# A helical minibinder against the loops of bacterial Cu-Zn superoxide dismutase

This site on bacterial Cu-Zn superoxide dismutase is made entirely of loops. It is rich in glycine, proline and polar residues and has few large hydrophobic side chains, so a binder must fit an irregular surface while replacing the hydrogen bonds that surface makes with water.

Target sequence: MATSKAVAVLHPTEGNTVSGTITFTREGNAVKVVADLTGLKPGTHGFHIHEFGDCSARDGASAGGHFNPASMPHGAPADKQRHAGDLGNIEAGQDGKAHLEIADSVLKLDGAGSILGRGVIVHAAPDDLKTQPTGNAGGRQACGVIGIAKP

Starting binder, 93 residues: IERVKRLIRESEREASYYEDRLYDLSGGSPEAILRVIKIGELAEYLPPEEYKERSRELQTPEGVRLYKYYARRYKYYYRLYERLFRLLRRLQQ

Predicted starting complex, target first:
């Protein structure tokens, strides 16, 4: 069965207030990513797909590092050299809300590089898009697991 | 080549783990990682005094030892990661 839509419901890590939903929808050879988050400090926040869909640690550490099946260096979403999970940044307004819609040609919903069952982490600071291996994005403010979405 | 790729991912995972530990122990200081990256290989990894103001753990000898441990482990895996990428590029030529 080929999955066409996935969803992560993000919950705040200990001491934080960030929550929301990220959906991943197959659109041709790309995956449409739609994120709706609340509880963020205004400004730029890195967000990434992490290797393990394991939000059991209260600080999100159980999710591991960035999802990187191709063994690439950290990069920007548009870079040829990037982690599969390198989705860059999302911008929060003064109301603490952030919305993002992007199409990404690296993400997969099937096969060995599938993001199903992996984690999503929203970070405290901006991803600088170059510092290895994480973009120096700071602490983990929300964690969620990517599951198969109801059609 | 596949062995080197696996070691790259393992070293990334380890570096990321110790990065998180340093961030937490420094009282939420994102600059801690950049400081550790720039320290020479023989330098002591003492926490800056301003981190002790934000972190009760760093006000104890045990906390300082833990910070030094995390910093050394992060630096080790960061350097290993760099070497493994150089090796991978050579093997693919």
């Amino acid at each position: 069965m080929a999955t066409s839509k996935a969803v992560a419901v993000l919950h705040p890590t200990e001491g934080n207030t960030v929550s929301g939903t990220i959906t991943f929808t197959r659109e041709g050879n790309a995956v449409k990513v739609v994120a709706d988050l609340t509880g963020l400090k205004p400004g730029t926040h890195g967000f990434h797909i992490h290797e393990f869909g394991d939000c059991s640690a209260r600080d999100g550490a159980s999710a591991g590092g960035h999802f990187n099946p191709a063994s690439m260096p950290h990069g920007a979403p548009a870079d040829k050299q990037r982690h599969a999970g390198d989705l860059g940044n999302i911008e929060a307004g003064q109301d603490g809300k952030a919305h993002l819609e992007i199409a990404d040609s690296v993400l997969k919903l099937d096969g060995a590089g599938s993001i199903l069952g992996r984690g999503v982490i929203v970070h405290a600071a901006p991803d600088d898009l170059k510092t290895q291996p994480t973009g120096n994005a700071g602490g983990r403010q929300a964690c969620g697991v990517i599951g198969i979405a109801k059609p | 080549i596949e062995r080197v790729k696996r070691l790259i991912r393992e070293s990334e995972r380890e570096a990321s783990y110790y990065e998180d530990r340093l961030y937490d122990l420094s009282g939420g200081s994102p600059e801690a990682i950049l400081r550790v990256i720039k320290i020479g290989e023989l330098a002591e990894y003492l926490p800056p005094e301003e981190y002790k103001e934000r972190s009760r753990e760093l006000q104890t000898p045990e906390g300082v030892r833990l910070y030094k441990y995390y910093a050394r482990r992060y630096k080790y895996y960061y350097r290993l990661y760099e070497r493994l990428f150089r090796l991978l590029r050579r093997l693919q030529q």

Structures and changes in binding alike are computed predictions, not laboratory measurements. Each variant is made from and compared with the reference, the best design so far. In the starting design, binder helix 1 supplies most of the contacts, while helix 4 meets target Ser71, Met72, Pro73 and Gln132.

## Helix 1 and its surroundings

The variant p.Arg9Phe/p.Tyr23Asn scores far below the reference. Binder Arg9 originally hydrogen-bonds to target Ser71, and binder Tyr23 rests on target Gly138 and Gly139. The variant cannot be placed reliably on the target, so its contacts are unknown and neither change can be singled out.

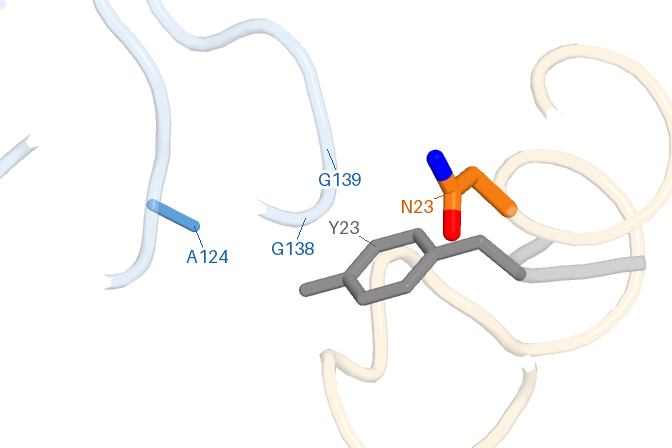
The p.Tyr23Asn change, with the old side chain in gray, the new one in orange, and target Ala124, Gly138 and Gly139 in blue. The close-ups each come from a single predicted structure, whose polar contacts are dashed; the text follows the consensus of the predictions, so the two can differ.

With p.Arg13Lys/p.Ile33Ser, the modelled interface deteriorates sharply. In the reference, binder Arg13 forms a salt bridge with target Glu51 and lies against target Phe52, while binder Ile33 on helix 2 grazes target Asn136. No dependable binding mode emerges. Lysine keeps the charge but lacks arginine's flat guanidinium group, which may matter, although serine could also unsettle helix 2.

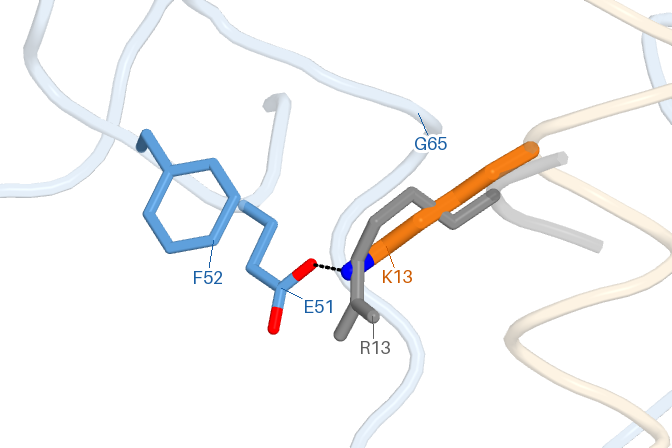
The p.Arg13Lys change beside target Glu51, Phe52 and Gly65.

The change p.Arg9Ala is predicted to be tolerated, scoring about level with the reference, which stays. Alanine gives up the contact with target Ser71, and binder Lys5 loses its backbone hydrogen bond to that residue, while binder Ile33 settles against target Asn136. The arginine appears dispensable.

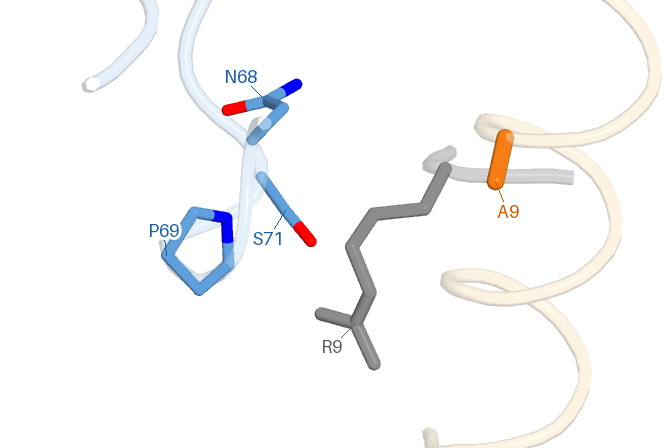
The p.Arg9Ala change near target Asn68, Pro69 and Ser71.

On helix 2, p.Leu34Ser is predicted to be harmful. Binder Leu34 only brushes target Thr131 and Asn136, and serine makes no lasting contact. Binder Lys5 and Phe85 also each lose an interaction with target Ser71. The cost may be indirect, with leucine helping to hold the binder's helices in position.

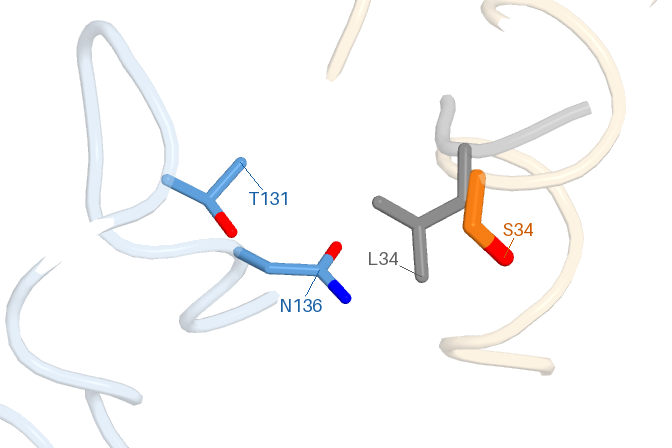
The p.Leu34Ser change with target Thr131 and Asn136.

In a binder loop, p.Pro47Thr is predicted to be harmless, but it brings no clear gain and is not kept. Neither residue has a stable contact with the target. Elsewhere, binder Asp20 gains packing against target Arg140, and binder Ala15 loses its packing against target Pro133.

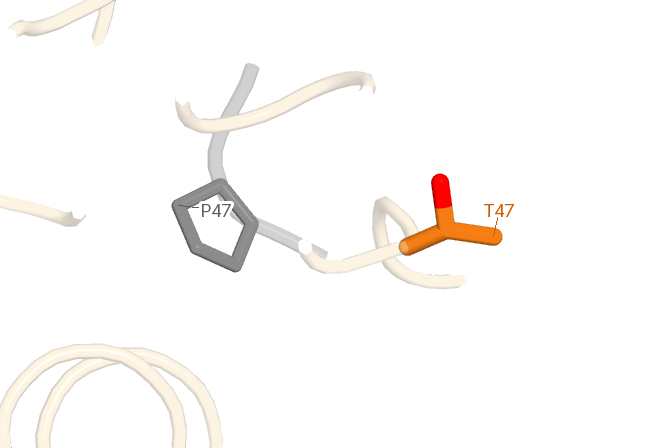
The p.Pro47Thr change, with the old binder laid onto the new pose and no target residue close enough to draw.

The variant p.Tyr23Ile is predicted to bind more weakly. Where tyrosine covers target Gly138 and Gly139, isoleucine reaches only the first. Glycines leave their backbone exposed, and a flat ring probably lies across it better than a branched side chain does.

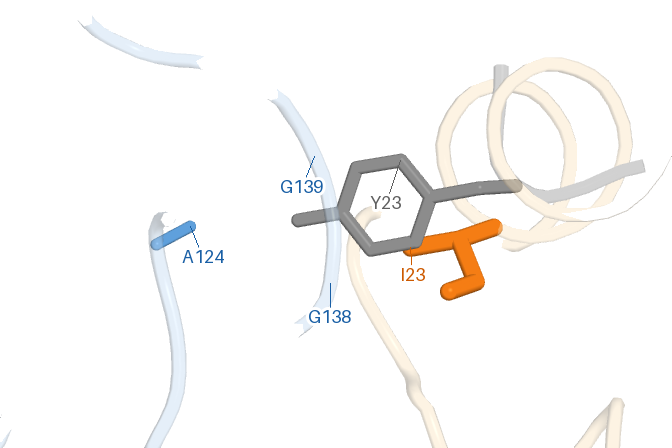
The p.Tyr23Ile change beside target Ala124, Gly138 and Gly139.

## The middle of helix 1 and the helix 4 flank

The pair p.Glu12Arg/p.Ala15Gln is predicted to be severely damaging. In the reference, binder Glu12 hydrogen-bonds to target Asn68 and His83, and both it and binder Ala15 touch target Pro133. The variant has no trustworthy placement. Reversing the charge plausibly disrupts those bonds, but the added bulk at position 15 may contribute.

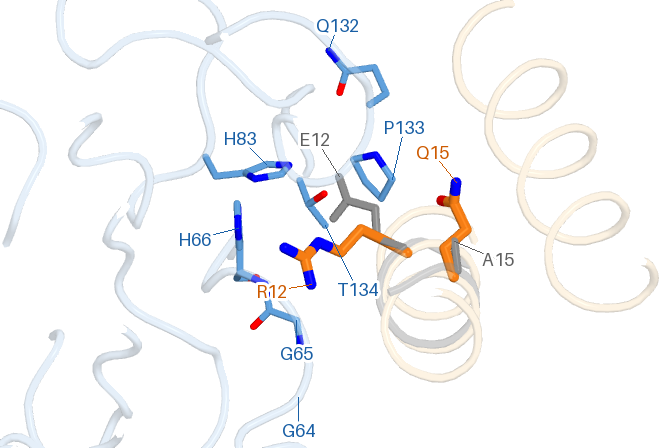
The p.Glu12Arg/p.Ala15Gln variant laid onto the earlier design's pose, with target residues including His83, Gln132, Pro133 and Thr134.

Combining p.Glu12Asn/p.Ile37Val gives a variant that scores far below the reference. Its position on the target is uncertain. Asparagine is neutral and shorter than glutamate, so it may fail to bridge target Asn68 and His83. Binder Ile37 on helix 2 hardly reaches target Thr131, though trimming it could affect the binder's own packing.

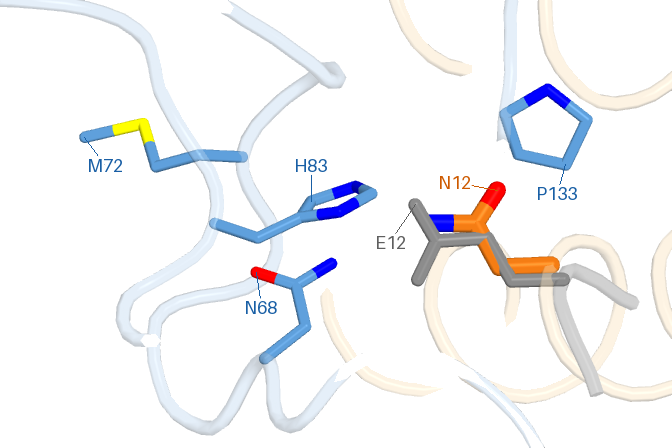
The p.Glu12Asn change among target Asn68, Met72, His83 and Pro133.

On helix 4, p.Phe85Arg is predicted to be tolerated, with no real difference, and the starting design remains the reference. Phenylalanine lies against target Ser71, Met72 and Pro73. Arginine keeps the proline contact and hydrogen-bonds to the serine's backbone, apparently a fair exchange.

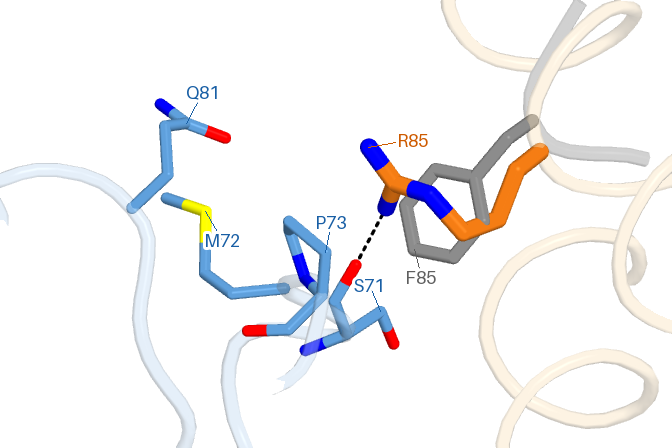
The p.Phe85Arg change with target Ser71, Met72, Pro73 and Gln81.

## The end of helix 1 and the target's glycine pair

With p.Tyr23Trp, the modelled interface improves greatly, and this variant becomes the reference. Tryptophan retains the contacts with target Gly138 and Gly139 and extends onto target Ala124 and Ala125. Binder Ile33 also comes to rest on target Asn136. The broader ring system seems well suited to spanning two stretches of very small residues.

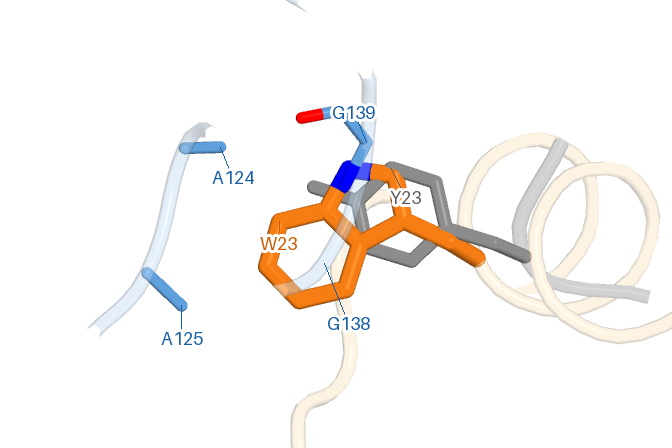
The p.Tyr23Trp change beside target Ala124, Ala125, Gly138 and Gly139.

The change p.Trp23Asn scores far below the new reference. Of the alanine and glycine patch, asparagine touches only target Gly138. Losses spread along helix 1, including the hydrogen bond from binder Ser16 to target Arg140 and the packing of binder Arg13 against target Phe52, which suggests that the ring helps seat the whole helix.

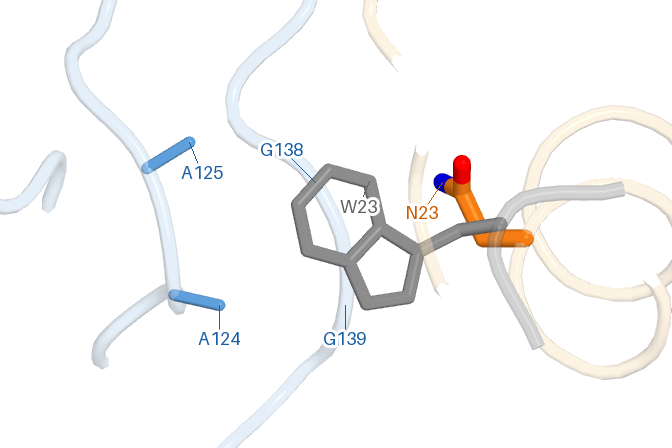
The p.Trp23Asn change beside target Ala124, Ala125, Gly138 and Gly139.

The variant p.Arg13Val/p.Trp23Glu is predicted to bind much more weakly. No convincing complex is modelled. Valine cannot form arginine's salt bridge with target Glu51, and glutamate would bring a charge to the small, uncharged residues under the tryptophan. Either change could account for the result.

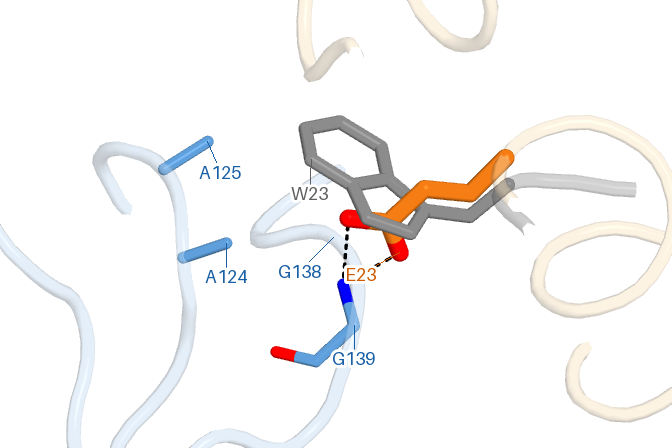
The p.Trp23Glu change with target Ala124, Ala125, Gly138 and Gly139.

Together, p.Arg9Tyr/p.Trp23Thr are predicted to be very harmful. They replace the arginine bonded to target Ser71 and the ring covering the patch, leaving the binding mode unresolved. Since alanine is tolerated at position 9, the lost ring is the likelier cause, though a bulky tyrosine may carry its own cost.

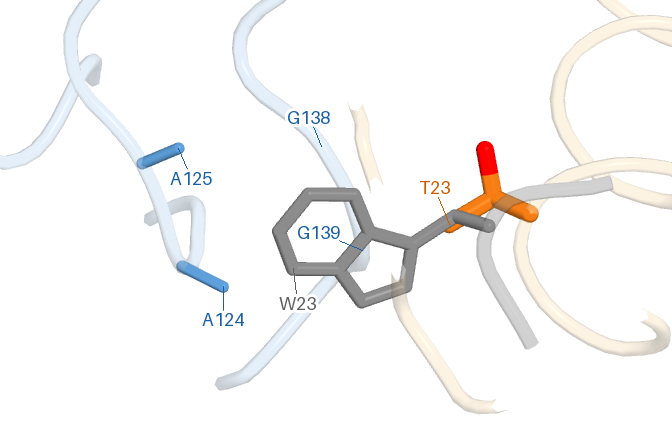
The p.Trp23Thr change near target Ala124, Ala125, Gly138 and Gly139.

For p.Lys5Arg/p.Trp23Tyr, the modelled interface deteriorates markedly. Binder Arg5 keeps lysine's contacts with target Ser71 and adds a hydrogen bond to the backbone of target Ala70. Tyrosine reaches target Ala124 and both glycines but misses target Ala125. This fits the earlier advantage of tryptophan over tyrosine, although the effect of position 5 is not isolated.

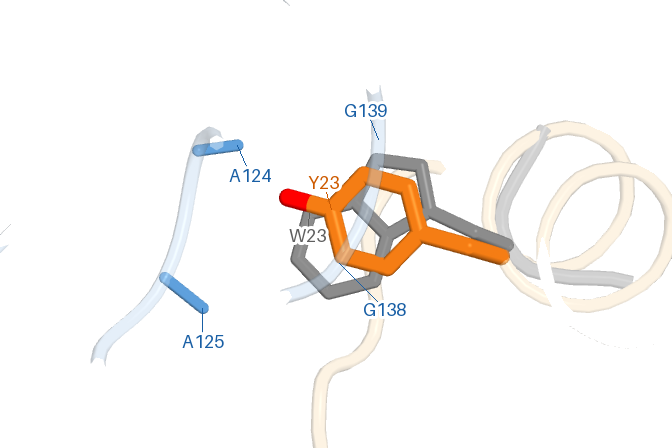
The p.Trp23Tyr change beside target Ala124, Ala125, Gly138 and Gly139.

## The target loop from Pro133 to Asn136

On helix 1, p.Glu19Arg is predicted to be strongly damaging. Glutamate hydrogen-bonds to target Thr134. Arginine still touches that residue but bonds to target Asn136 instead, and binder Tyr74 gains a bond to the backbone of target Gln132. Binder Ser16, however, loses its bond to target Arg140. The new contacts apparently do not repay the lost ones, and added positive charge may be unwelcome near the target's arginine.

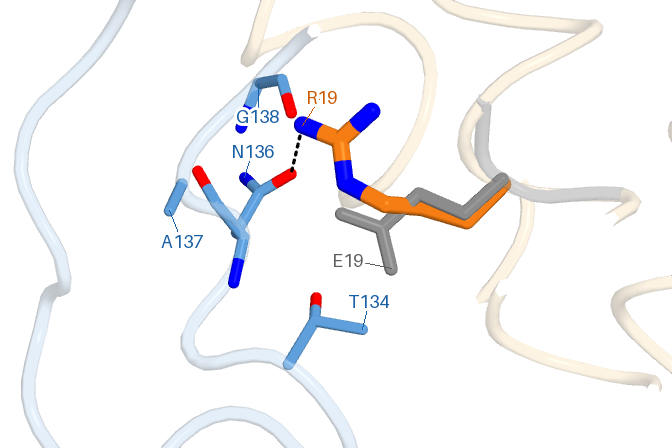
The p.Glu19Arg change with target Thr134, Asn136, Ala137 and Gly138.

The pair p.Ala15Leu/p.Pro30Gln is predicted to be advantageous, and both changes enter the reference. Leucine, like alanine, sits against target Pro133. In the loop after helix 1, binder Pro30 offers only a backbone hydrogen bond to target Asn136. Glutamine keeps this, lies against target Ala125 and Asn136, and bonds to the backbones of target Pro126 and Asn136. Binder Lys5 and Arg9 meanwhile lose their hydrogen bonds to target Ser71. Glutamine shows the more obvious gains, but the benefit cannot be assigned to either change alone.

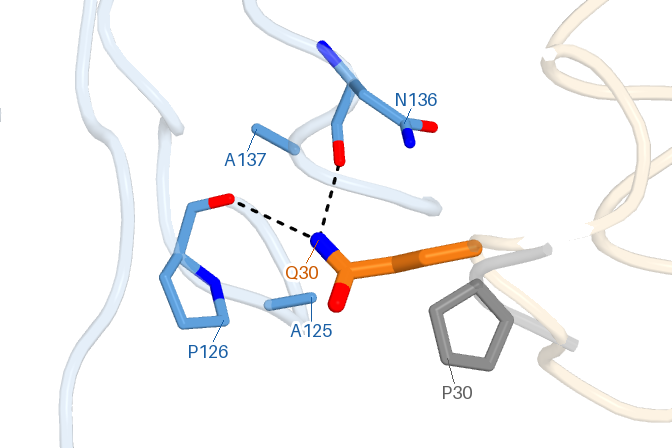
The p.Pro30Gln change among target Ala125, Pro126, Asn136 and Ala137.

The variant p.Leu15Phe/p.Gln30Asn scores far below this reference. Asparagine still hydrogen-bonds to target Asn136 but loses target Ala125 and Pro126. Phenylalanine touches target Gln132 as well as Pro133, while binder Glu12 and Tyr81 lose their packing against that proline. The shorter amide may lack reach, the larger ring may crowd its neighbors, or both.

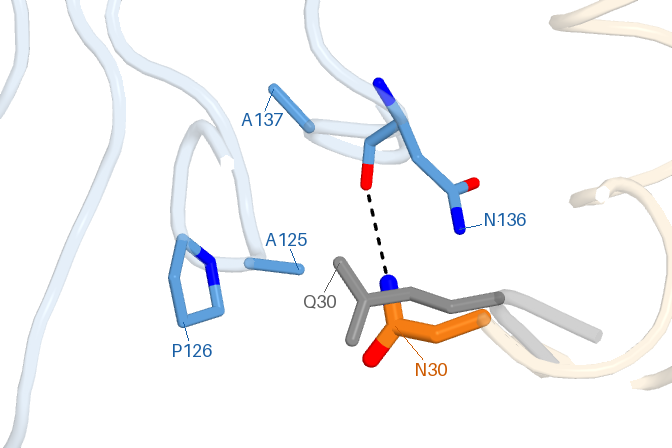
The p.Gln30Asn change among target Ala125, Pro126, Asn136 and Ala137.

## The interface as a whole

The best design carries p.Ala15Leu/p.Tyr23Trp/p.Pro30Gln. It scores far above the starting design, and its interface is predicted with confidence.

Final sequence: IERVKRLIRESERELSYYEDRLWDLSGGSQEAILRVIKIGELAEYLPPEEYKERSRELQTPEGVRLYKYYARRYKYYYRLYERLFRLLRRLQQ

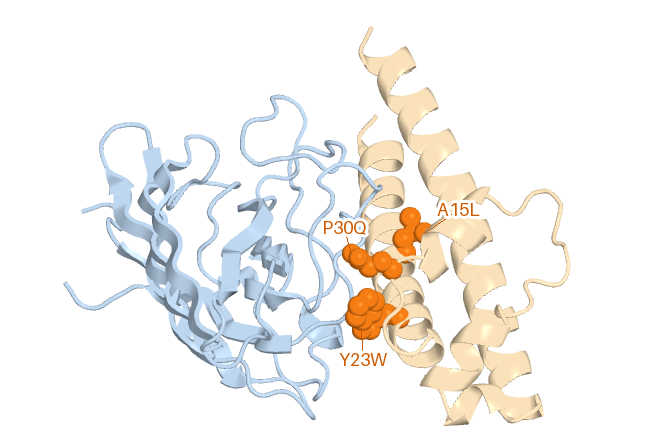
The final complex, with the target in pale blue, the binder in pale orange, and side chains that differ from the start as orange spheres.

The predictions most clearly favor a broad aromatic side chain at binder position 23, where tryptophan covers target Ala124, Ala125, Gly138 and Gly139. They also favor, as a pair, a medium-sized aliphatic residue at position 15 against target Pro133 and a glutamine at position 30 that reaches the backbones of target Pro126 and Asn136.

Along helix 1, they favor keeping glutamate at position 19 for target Thr134. Glutamate at position 12, for target Asn68 and His83, and arginine at position 13, for target Glu51 and Phe52, also look worth keeping, though that evidence comes only from paired changes. Binder Ser16 and Asp20 engage target Arg140, binder Arg21 pairs with target Asp59, and binder Tyr81 bonds to target Gln132, but no variant alters these positions.

Binder positions 9, 47 and 85 each tolerate at least one substitution. The predictions argue against a smaller residue at position 23, charge reversal at position 19 and probably 12, serine in place of binder Leu34, and the combination of phenylalanine at 15 with asparagine at 30.